# Mutating a minibinder against a putative 2'-deoxynucleoside 5'-phosphate N-hydrolase 1

The target is putative 2'-deoxynucleoside 5'-phosphate N-hydrolase 1 from unclassified Candidatus Saccharibacteria.

Target sequence: MKIYFACSIRGGRNDAEIYAELAVYIKSKSTLLTEIFADSKLTSQGMNEPNNQIWQTDMNWIKEADAIIAEVTNPSLGVGYEIAKAEELGKPILALYQPKGGSRLSAMIEGSPKTGVVYYNNLKEAKNAIDIFINNHN

Starting binder: SSALNLALFYLGGAAFASGSPEDRAALRRFFLRHGLFPPGASPAEQDRVLDRFLRENRARFDDYFVRRH

A model of the two together, with the target as the first chain:
């Protein structure tokens, strides 16, 4: 099962460790399409692609994916755009949201019948949601 | 292609994108846990290693974590 994992990393203390653990967990259960950047040696050679190439790469991954997992706690135009594209392509979508005091998930994500939103408060709950999602769509 | 490289990519990306002391500390803890610093590295040597890592991978982190999301 091929999974595209979308998330936005925004200056978060333990959030970065959670996102890293989520990516590693998805990799342990599936073929993680976005692993290509982590699979190469982290060395002196970087990417610096024009915007249209970045867009095309991500659209190609979403088309190739059997399913999408998105972490939606931090607001992101890019993650929202990719969810909308995945919905249009009829891909199964799990959106993981961590409620934090005063925050609300956008109605554009939570209100969609095509996107399975799951609230989580710790890594164990997020992993359980990923297990259920993979089992239901594998 | 290892789980180590994947976690390092996300922790490095977060430290790059946010620039926060908290995300940098998470990256430093990961380097310590997995023996990624030279043996006996002083705090100053550790900082130089982390700065080089972030600089050498800046385009990759920027493309993946900043420009698309």
């Amino acid at each position: 099962m091929k999974i595209y994992f979308a998330c936005s990393i925004r200056g978060g203390r333990n959030d970065a460790e959670i996102y890293a653990e989520l990516a590693v967990y998805i990799k342990s259960k599936s073929t993680l399409l976005t692993e290509i950047f982590a699979d190469s040696k982290l060395t002196s050679q970087g990417m610096n692609e024009p915007n249209n190439q970045i867009w095309q790469t991500d659209m190609n991954w979403i088309k190739e994916a059997d399913a999408i997992i998105a972490e939606v706690t931090n607001p992101s135009l890019g993650v929202g755009y990719e969810i909308a594209k995945a919905e249009e392509l009829g891909k199964p979508i799990l959106a993981l949201y961590q409620p934090k005091g005063g925050s609300r998930l956008s109605a554009m994500i939570e209100g969609s019948p095509k996107t399975g939103v799951v609230y989580y408060n710790n890594l164990k709950e997020a992993k359980n949601a990923i297990d259920i999602f993979i089992n239901n769509h594998n | 292609s290892s789980a180590l490289n994947l976690a390092l990519f996300y922790l490095g990306g977060a430290a790059f994108a946010s620039g926060s002391p908290e995300d940098r500390a998470a990256l430093r803890r990961f380097f310590l846990r997995h023996g990624l610093f030279p043996p006996g590295a002083s705090p100053a040597e550790q900082d130089r290693v982390l700065d080089r890592f972030l600089r050498e991978n800046r385009a990759r982190f920027d493309d993946y974590f900043v420009r698309r999301h």

All structures and binding outcomes here are a model's predictions, not laboratory measurements.

## Trial 1

Arg67→Phe makes the binder far less likely to bind than the starting design, by the model. On binder helix 3, the arginine hydrogen-bonds to the target's Asn51 and Glu49 backbone and rests against Ile54. Phenylalanine cannot donate those bonds, a plausible cause, though the mutant has no reliable pose to inspect.

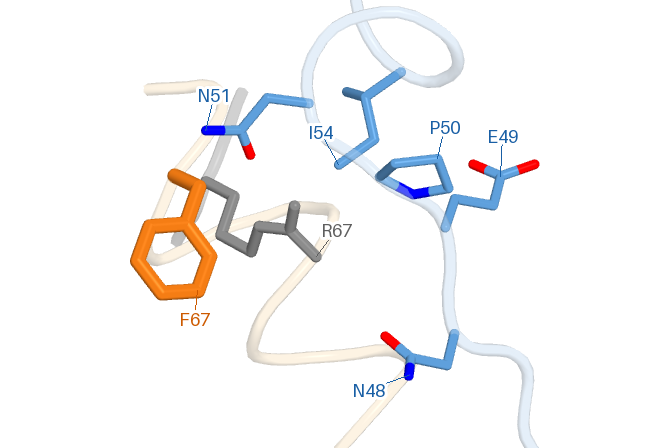
Arg67→Phe near target Glu49, Asn51 and Ile54, with the old side chain gray, the new one orange and target residues blue. Only one of the repeated predictions is pictured each time, with dashes for its possible hydrogen bonds; only those that persist from model to model count as bonds in the text.

## Trial 2

Tyr10→Ile + Ala59→Asp raises the modelled likelihood of binding and becomes the running best. On helix 1, the smaller isoleucine keeps target Tyr19 and Ala20 but gives up Phe5, Cys7 and Ala23. On helix 3, position 59 shifts from target Gly46 and Met47 to Met47 and Asn48. Binder His69 also loses target Gly78 and Glu82. The contacts do not explain the gain, and neither mutation is tested alone.

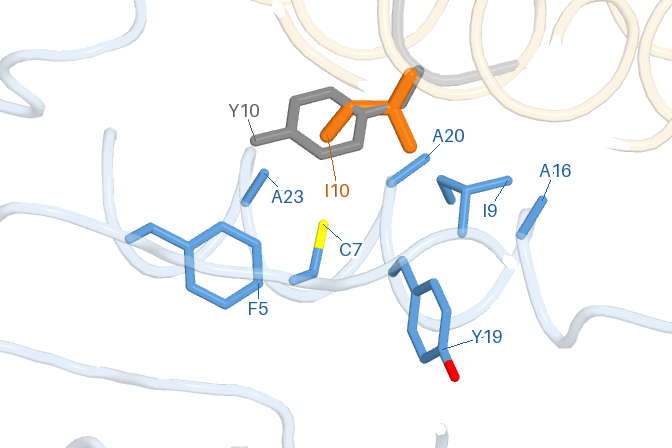
Tyr10→Ile with target Phe5, Cys7, Tyr19 and Ala20.

## Trial 3

With Leu6→Met + Arg68→Lys, the model finds binding less likely than for the running best. In helix 1, methionine keeps target Lys27 and Leu32 and adds Thr34, but loses leucine's hydrophobic partners Ala23, Val24 and Ala38. In the binder's tail, lysine retains the salt bridge to target Asp58 and gains polar links to Tyr4, Gly78 and Glu82, but leaves Phe37. Lost packing at either position could outweigh the new bonds.

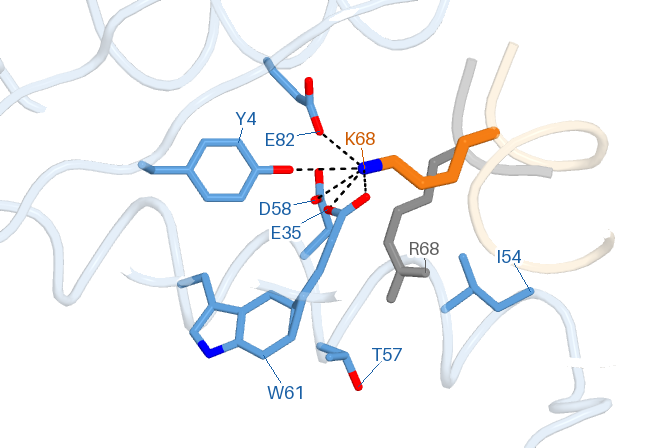
Arg68→Lys with target Tyr4, Ile54, Asp58 and Glu82.

## Trial 4

Asp23→Asn + Asp63→Glu leaves the design about as likely to bind, by the model, and is not kept. Asp23 on helix 2 only grazes the target, whereas asparagine hydrogen-bonds to the target's Arg13 backbone. On helix 3, Glu63 still touches target Met47 and Ile54 but loses aspartate's hydrogen bonds to the backbone of Met47, Asn48 and Glu49. A gain and a loss may be cancelling.

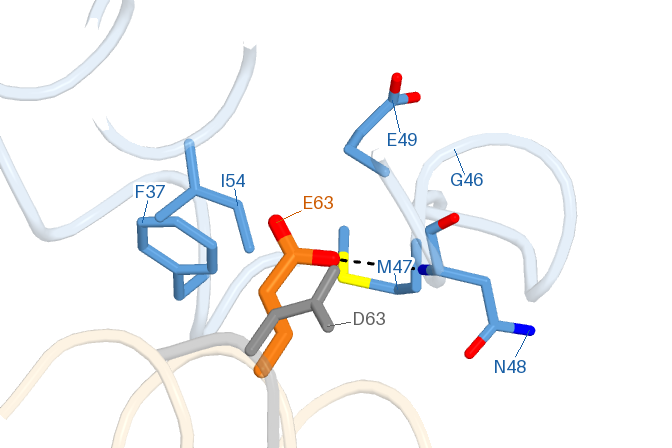
Asp63→Glu beside target Met47, Asn48, Glu49 and Ile54.

## Trial 5

Asp63→Glu alone is less likely to bind, by the model. The same backbone hydrogen bonds disappear, despite a new contact with target Phe37. The extra methylene probably puts the carboxylate out of register with the target's loop. The comparison also suggests that binder Asn23 compensates in trial 4.

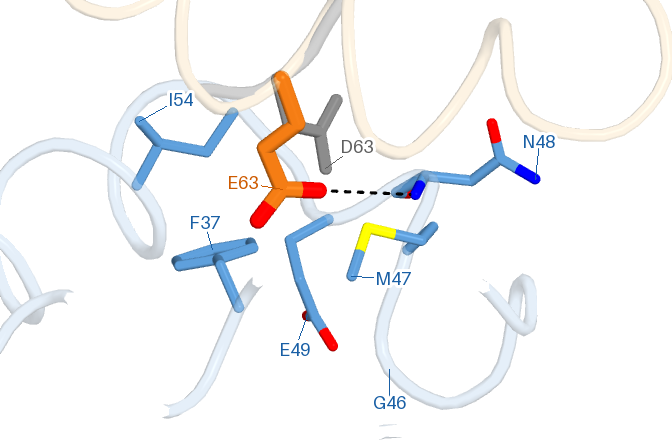
Asp63→Glu with target Phe37, Met47, Asn48 and Glu49.

## Trial 6

The model rates Phe9→Leu + Asp23→Val far less likely to bind. On helix 1, leucine keeps target Phe37 but no longer reaches Ala38, while Val23 meets target Asn14. Binder Ser2 and Leu6 both lose target Lys27, suggesting that helix 1 shifts. Either mutation could be responsible.

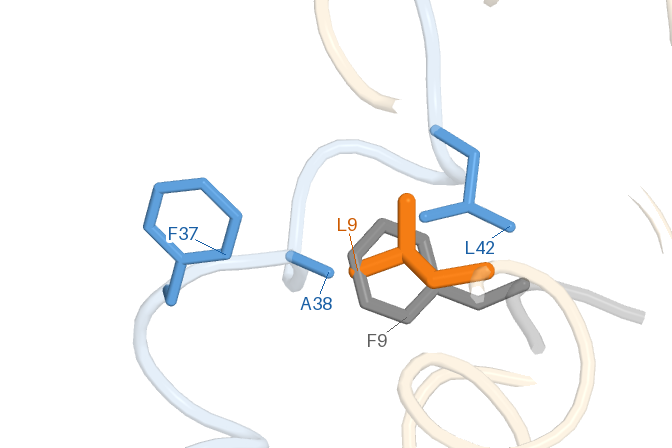
Phe9→Leu with target Phe37, Ala38 and Leu42.

## Trial 7

Phe65→Asn sharply lowers the predicted likelihood of binding. This helix 3 position still touches target Ile9 and gains a hydrogen bond to Arg10 involving the backbone, but helix 1 again loses contacts with target Lys27. A small polar amide is probably a poor substitute for a ring against isoleucine.

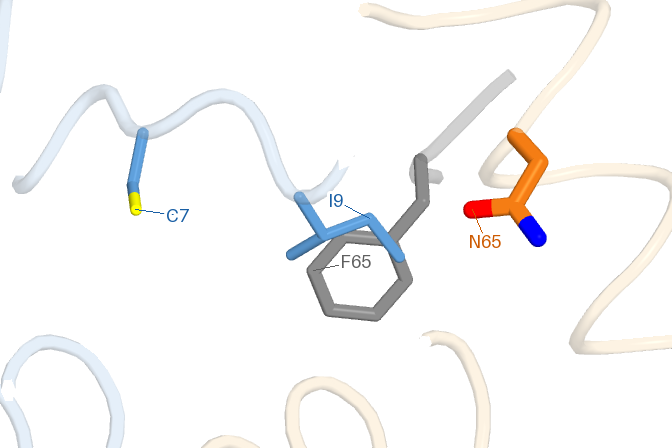
Phe65→Asn beside target Cys7 and Ile9.

## Trial 8

Arg29→Glu leaves the binder much less likely to bind, by the model. The arginine on helix 2 forms a salt bridge with target Glu17, whereas glutamate makes no lasting contact. Reversing the charge removes an attraction and probably adds repulsion.

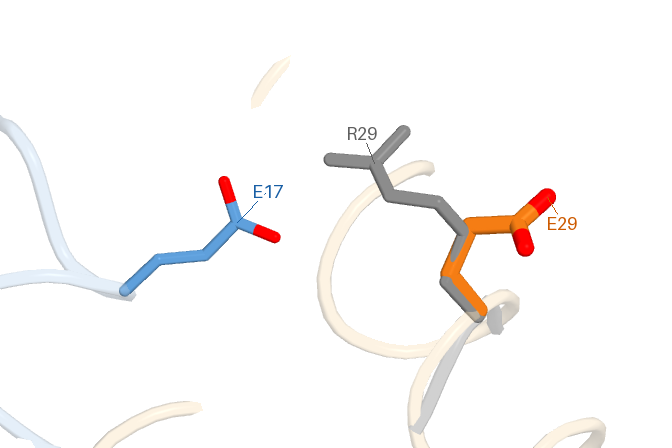
Arg29→Glu and target Glu17.

## Trial 9

For Phe65→Ile, modelled binding is far less likely. Isoleucine keeps the contact with target Ile9, so the contacts do not explain the drop. Together with trial 7, this suggests that being hydrophobic is not enough and that the ring's size or flat shape matters.

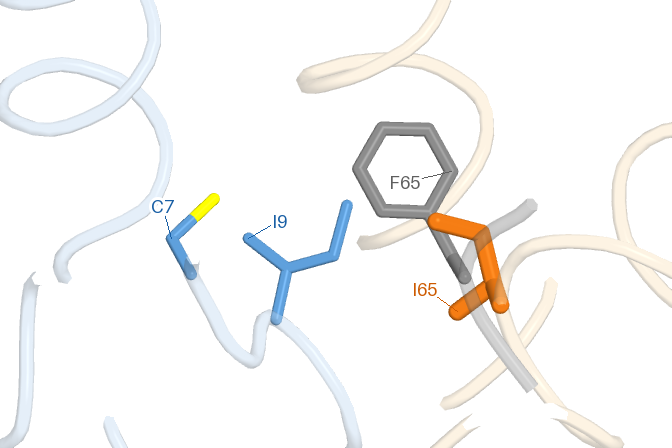
Phe65→Ile beside target Cys7 and Ile9.

## Trial 10

Ala7→Gln + Tyr64→Phe is far less likely to bind, by the model. On helix 1, glutamine firms up marginal contacts with target Ala20 and Val24 and hydrogen-bonds to Glu21. On helix 3, position 64 loses its hydrogen bond to target Thr34 along with its hydroxyl, and moves from Thr34, Phe37 and Trp61 to Glu35 and Ile36. The displaced ring or crowding by glutamine could account for the drop.

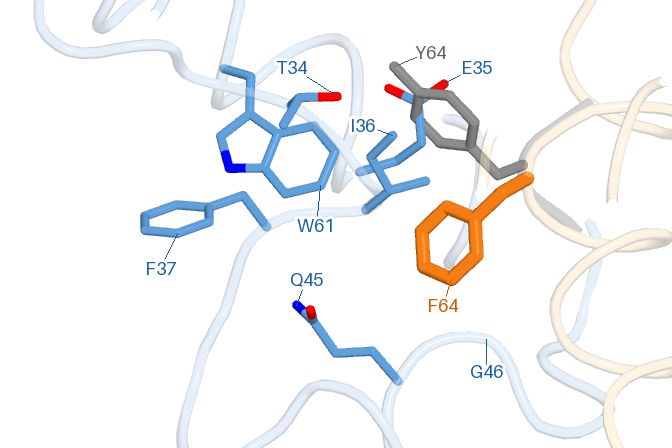
Tyr64→Phe among target Thr34, Glu35, Ile36, Phe37 and Trp61.

## Trial 11

By the model, Ala3→Asp makes binding more likely, and it joins Ile10 and Asp59 in the running best. Near the start of helix 1, alanine only brushes target Val24 and Lys27. Aspartate sits against Val24 and forms a salt bridge with Lys27, the probable source of the gain.

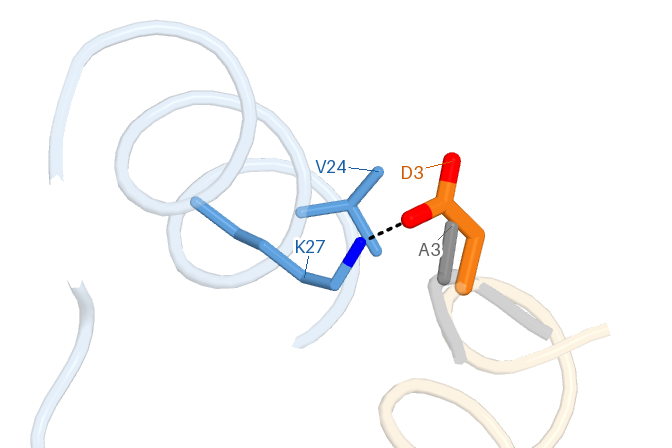
Ala3→Asp with target Val24 and Lys27.

## Trial 12

Ala17→Arg brings a large fall in the modelled likelihood of binding. Alanine on helix 1 has no persistent target contact, while arginine reaches target Ile9 and Arg10. Binder Ser2 and Asp3 lose their bonds to target Lys27. A bulky positive side chain beside the target's own arginine may push the helix out of place.

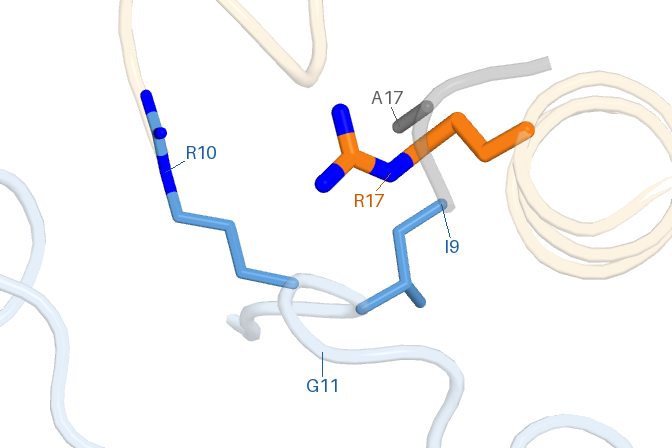
Ala17→Arg near target Ile9, Arg10 and Gly11.

## Trial 13

Ser18→Gln + Glu22→Ala is less likely to bind, by the model. Where the helix 1 serine only skims target Ile9 and Arg10, glutamine lies along that loop and hydrogen-bonds to the Ile9 and Gly11 backbone. On helix 2, alanine gives up most of glutamate's contact with target Asn14. The new bonds bring no net benefit, and the two effects cannot be separated.

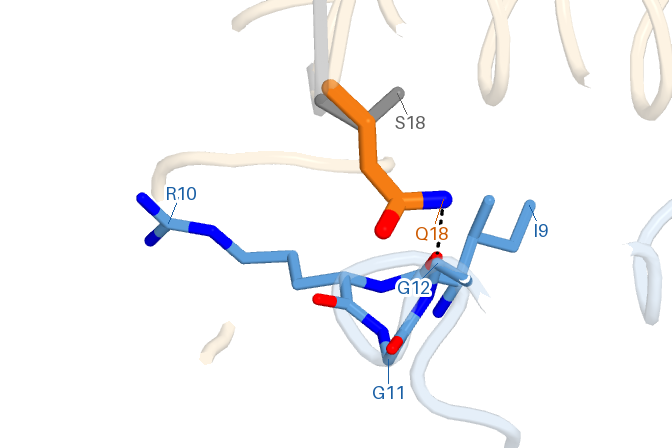
Ser18→Gln along target Ile9, Arg10 and Gly11.

## Trial 14

The model makes Arg68→Ile much less likely to bind and cannot place it with confidence. Arginine lies against target Phe37 and Ile54 while forming a salt bridge with Asp58. Isoleucine has neither the reach nor the charge, which probably explains the drop.

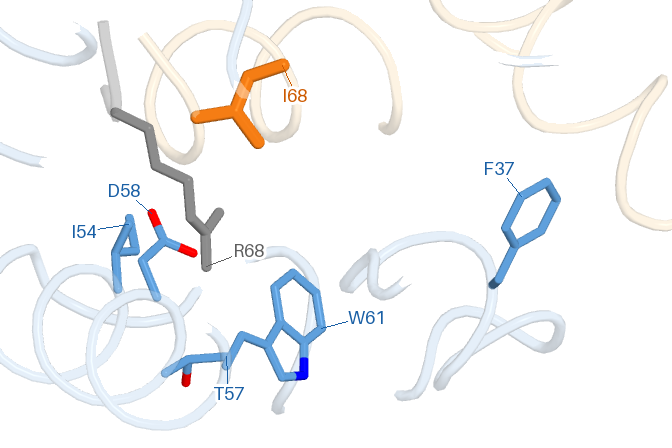
Arg68→Ile with target Phe37, Ile54 and Asp58.

## Trial 15

Arg60→Tyr reduces the predicted likelihood of binding. The helix 3 arginine hydrogen-bonds to the target's Phe37 backbone, touches Ser40 and makes a main-chain bond with Gly46. Tyrosine still touches Phe37 but bonds to the Ala38 backbone instead and meets Lys41, Leu42 and Met47. The flexible arginine may suit this loop better than a rigid ring.

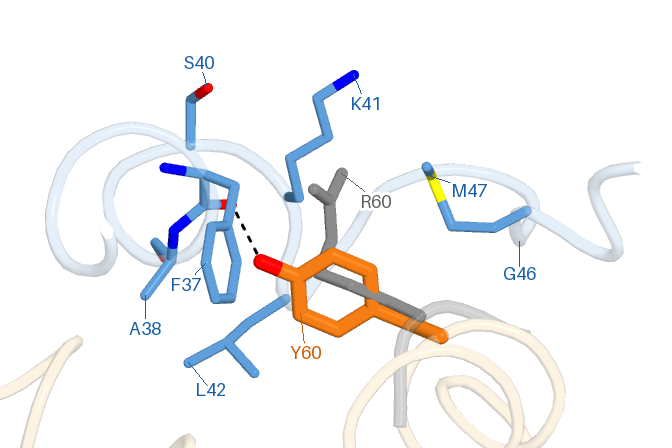
Arg60→Tyr with target Phe37, Ala38, Ser40, Leu42 and Gly46.

## Trial 16

With Leu6→Ala, binding is far less likely, by the model. Leucine fills a site formed by target Ala23, Val24, Lys27, Leu32 and Ala38, and alanine holds none of them steadily. Binder Asp3 also loses its salt bridge to target Lys27, suggesting that the leucine anchors this end of helix 1.

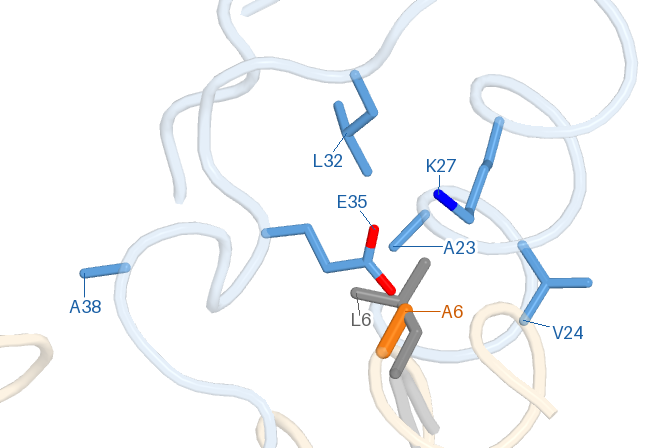
Leu6→Ala with target Ala23, Val24, Lys27, Leu32 and Ala38.

## The final design

The best design overall comes from trial 11 and carries Ala3→Asp + Tyr10→Ile + Ala59→Asp. By the model, it is far more likely to bind than the start, and its interface is predicted with confidence.

Final binder: SSDLNLALFILGGAAFASGSPEDRAALRRFFLRHGLFPPGASPAEQDRVLDRFLRENRDRFDDYFVRRH

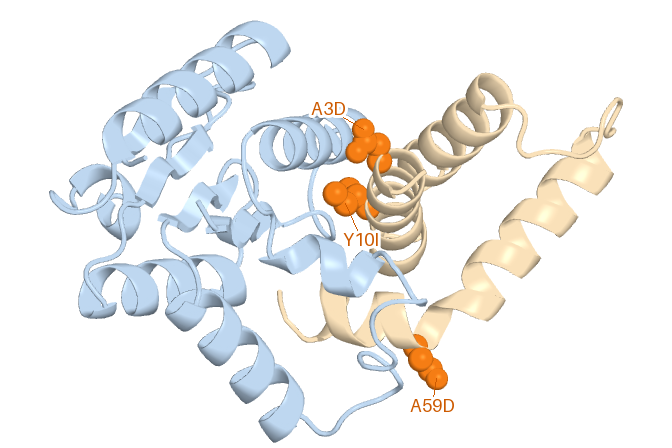
The final complex, with the target pale blue, the binder pale orange and side chains that differ from the start as orange spheres.

## What this target wants

On binder helix 1, the predictions favor leucine at 6 in the target's Ala23, Val24 and Leu32 site, with aspartate at 3 facing target Lys27. Helix 2 needs a positive side chain at 29, opposite target Glu17.

On helix 3 and the tail, they favor arginine at 60 by target Phe37, a short aspartate at 63 for the target's Met47 to Glu49 backbone, and phenylalanine at 65 against target Ile9. Arginines at 67 and 68 suit the target's Asn51 and Asp58, respectively, combining polar bonds with packing against its Ile54.

Binder Ile10 and Asp59 are supported only as a pair. The case for keeping binder Phe9, Glu22 and Tyr64 also rests on double mutations.

The predictions argue against shrinking binder Leu6 or Phe65, lengthening Asp63, reversing the charge at 29, putting hydrophobic residues at 67 or 68, and placing arginine at 17. New contacts often accompany weaker predicted binding here, so check what each one displaces.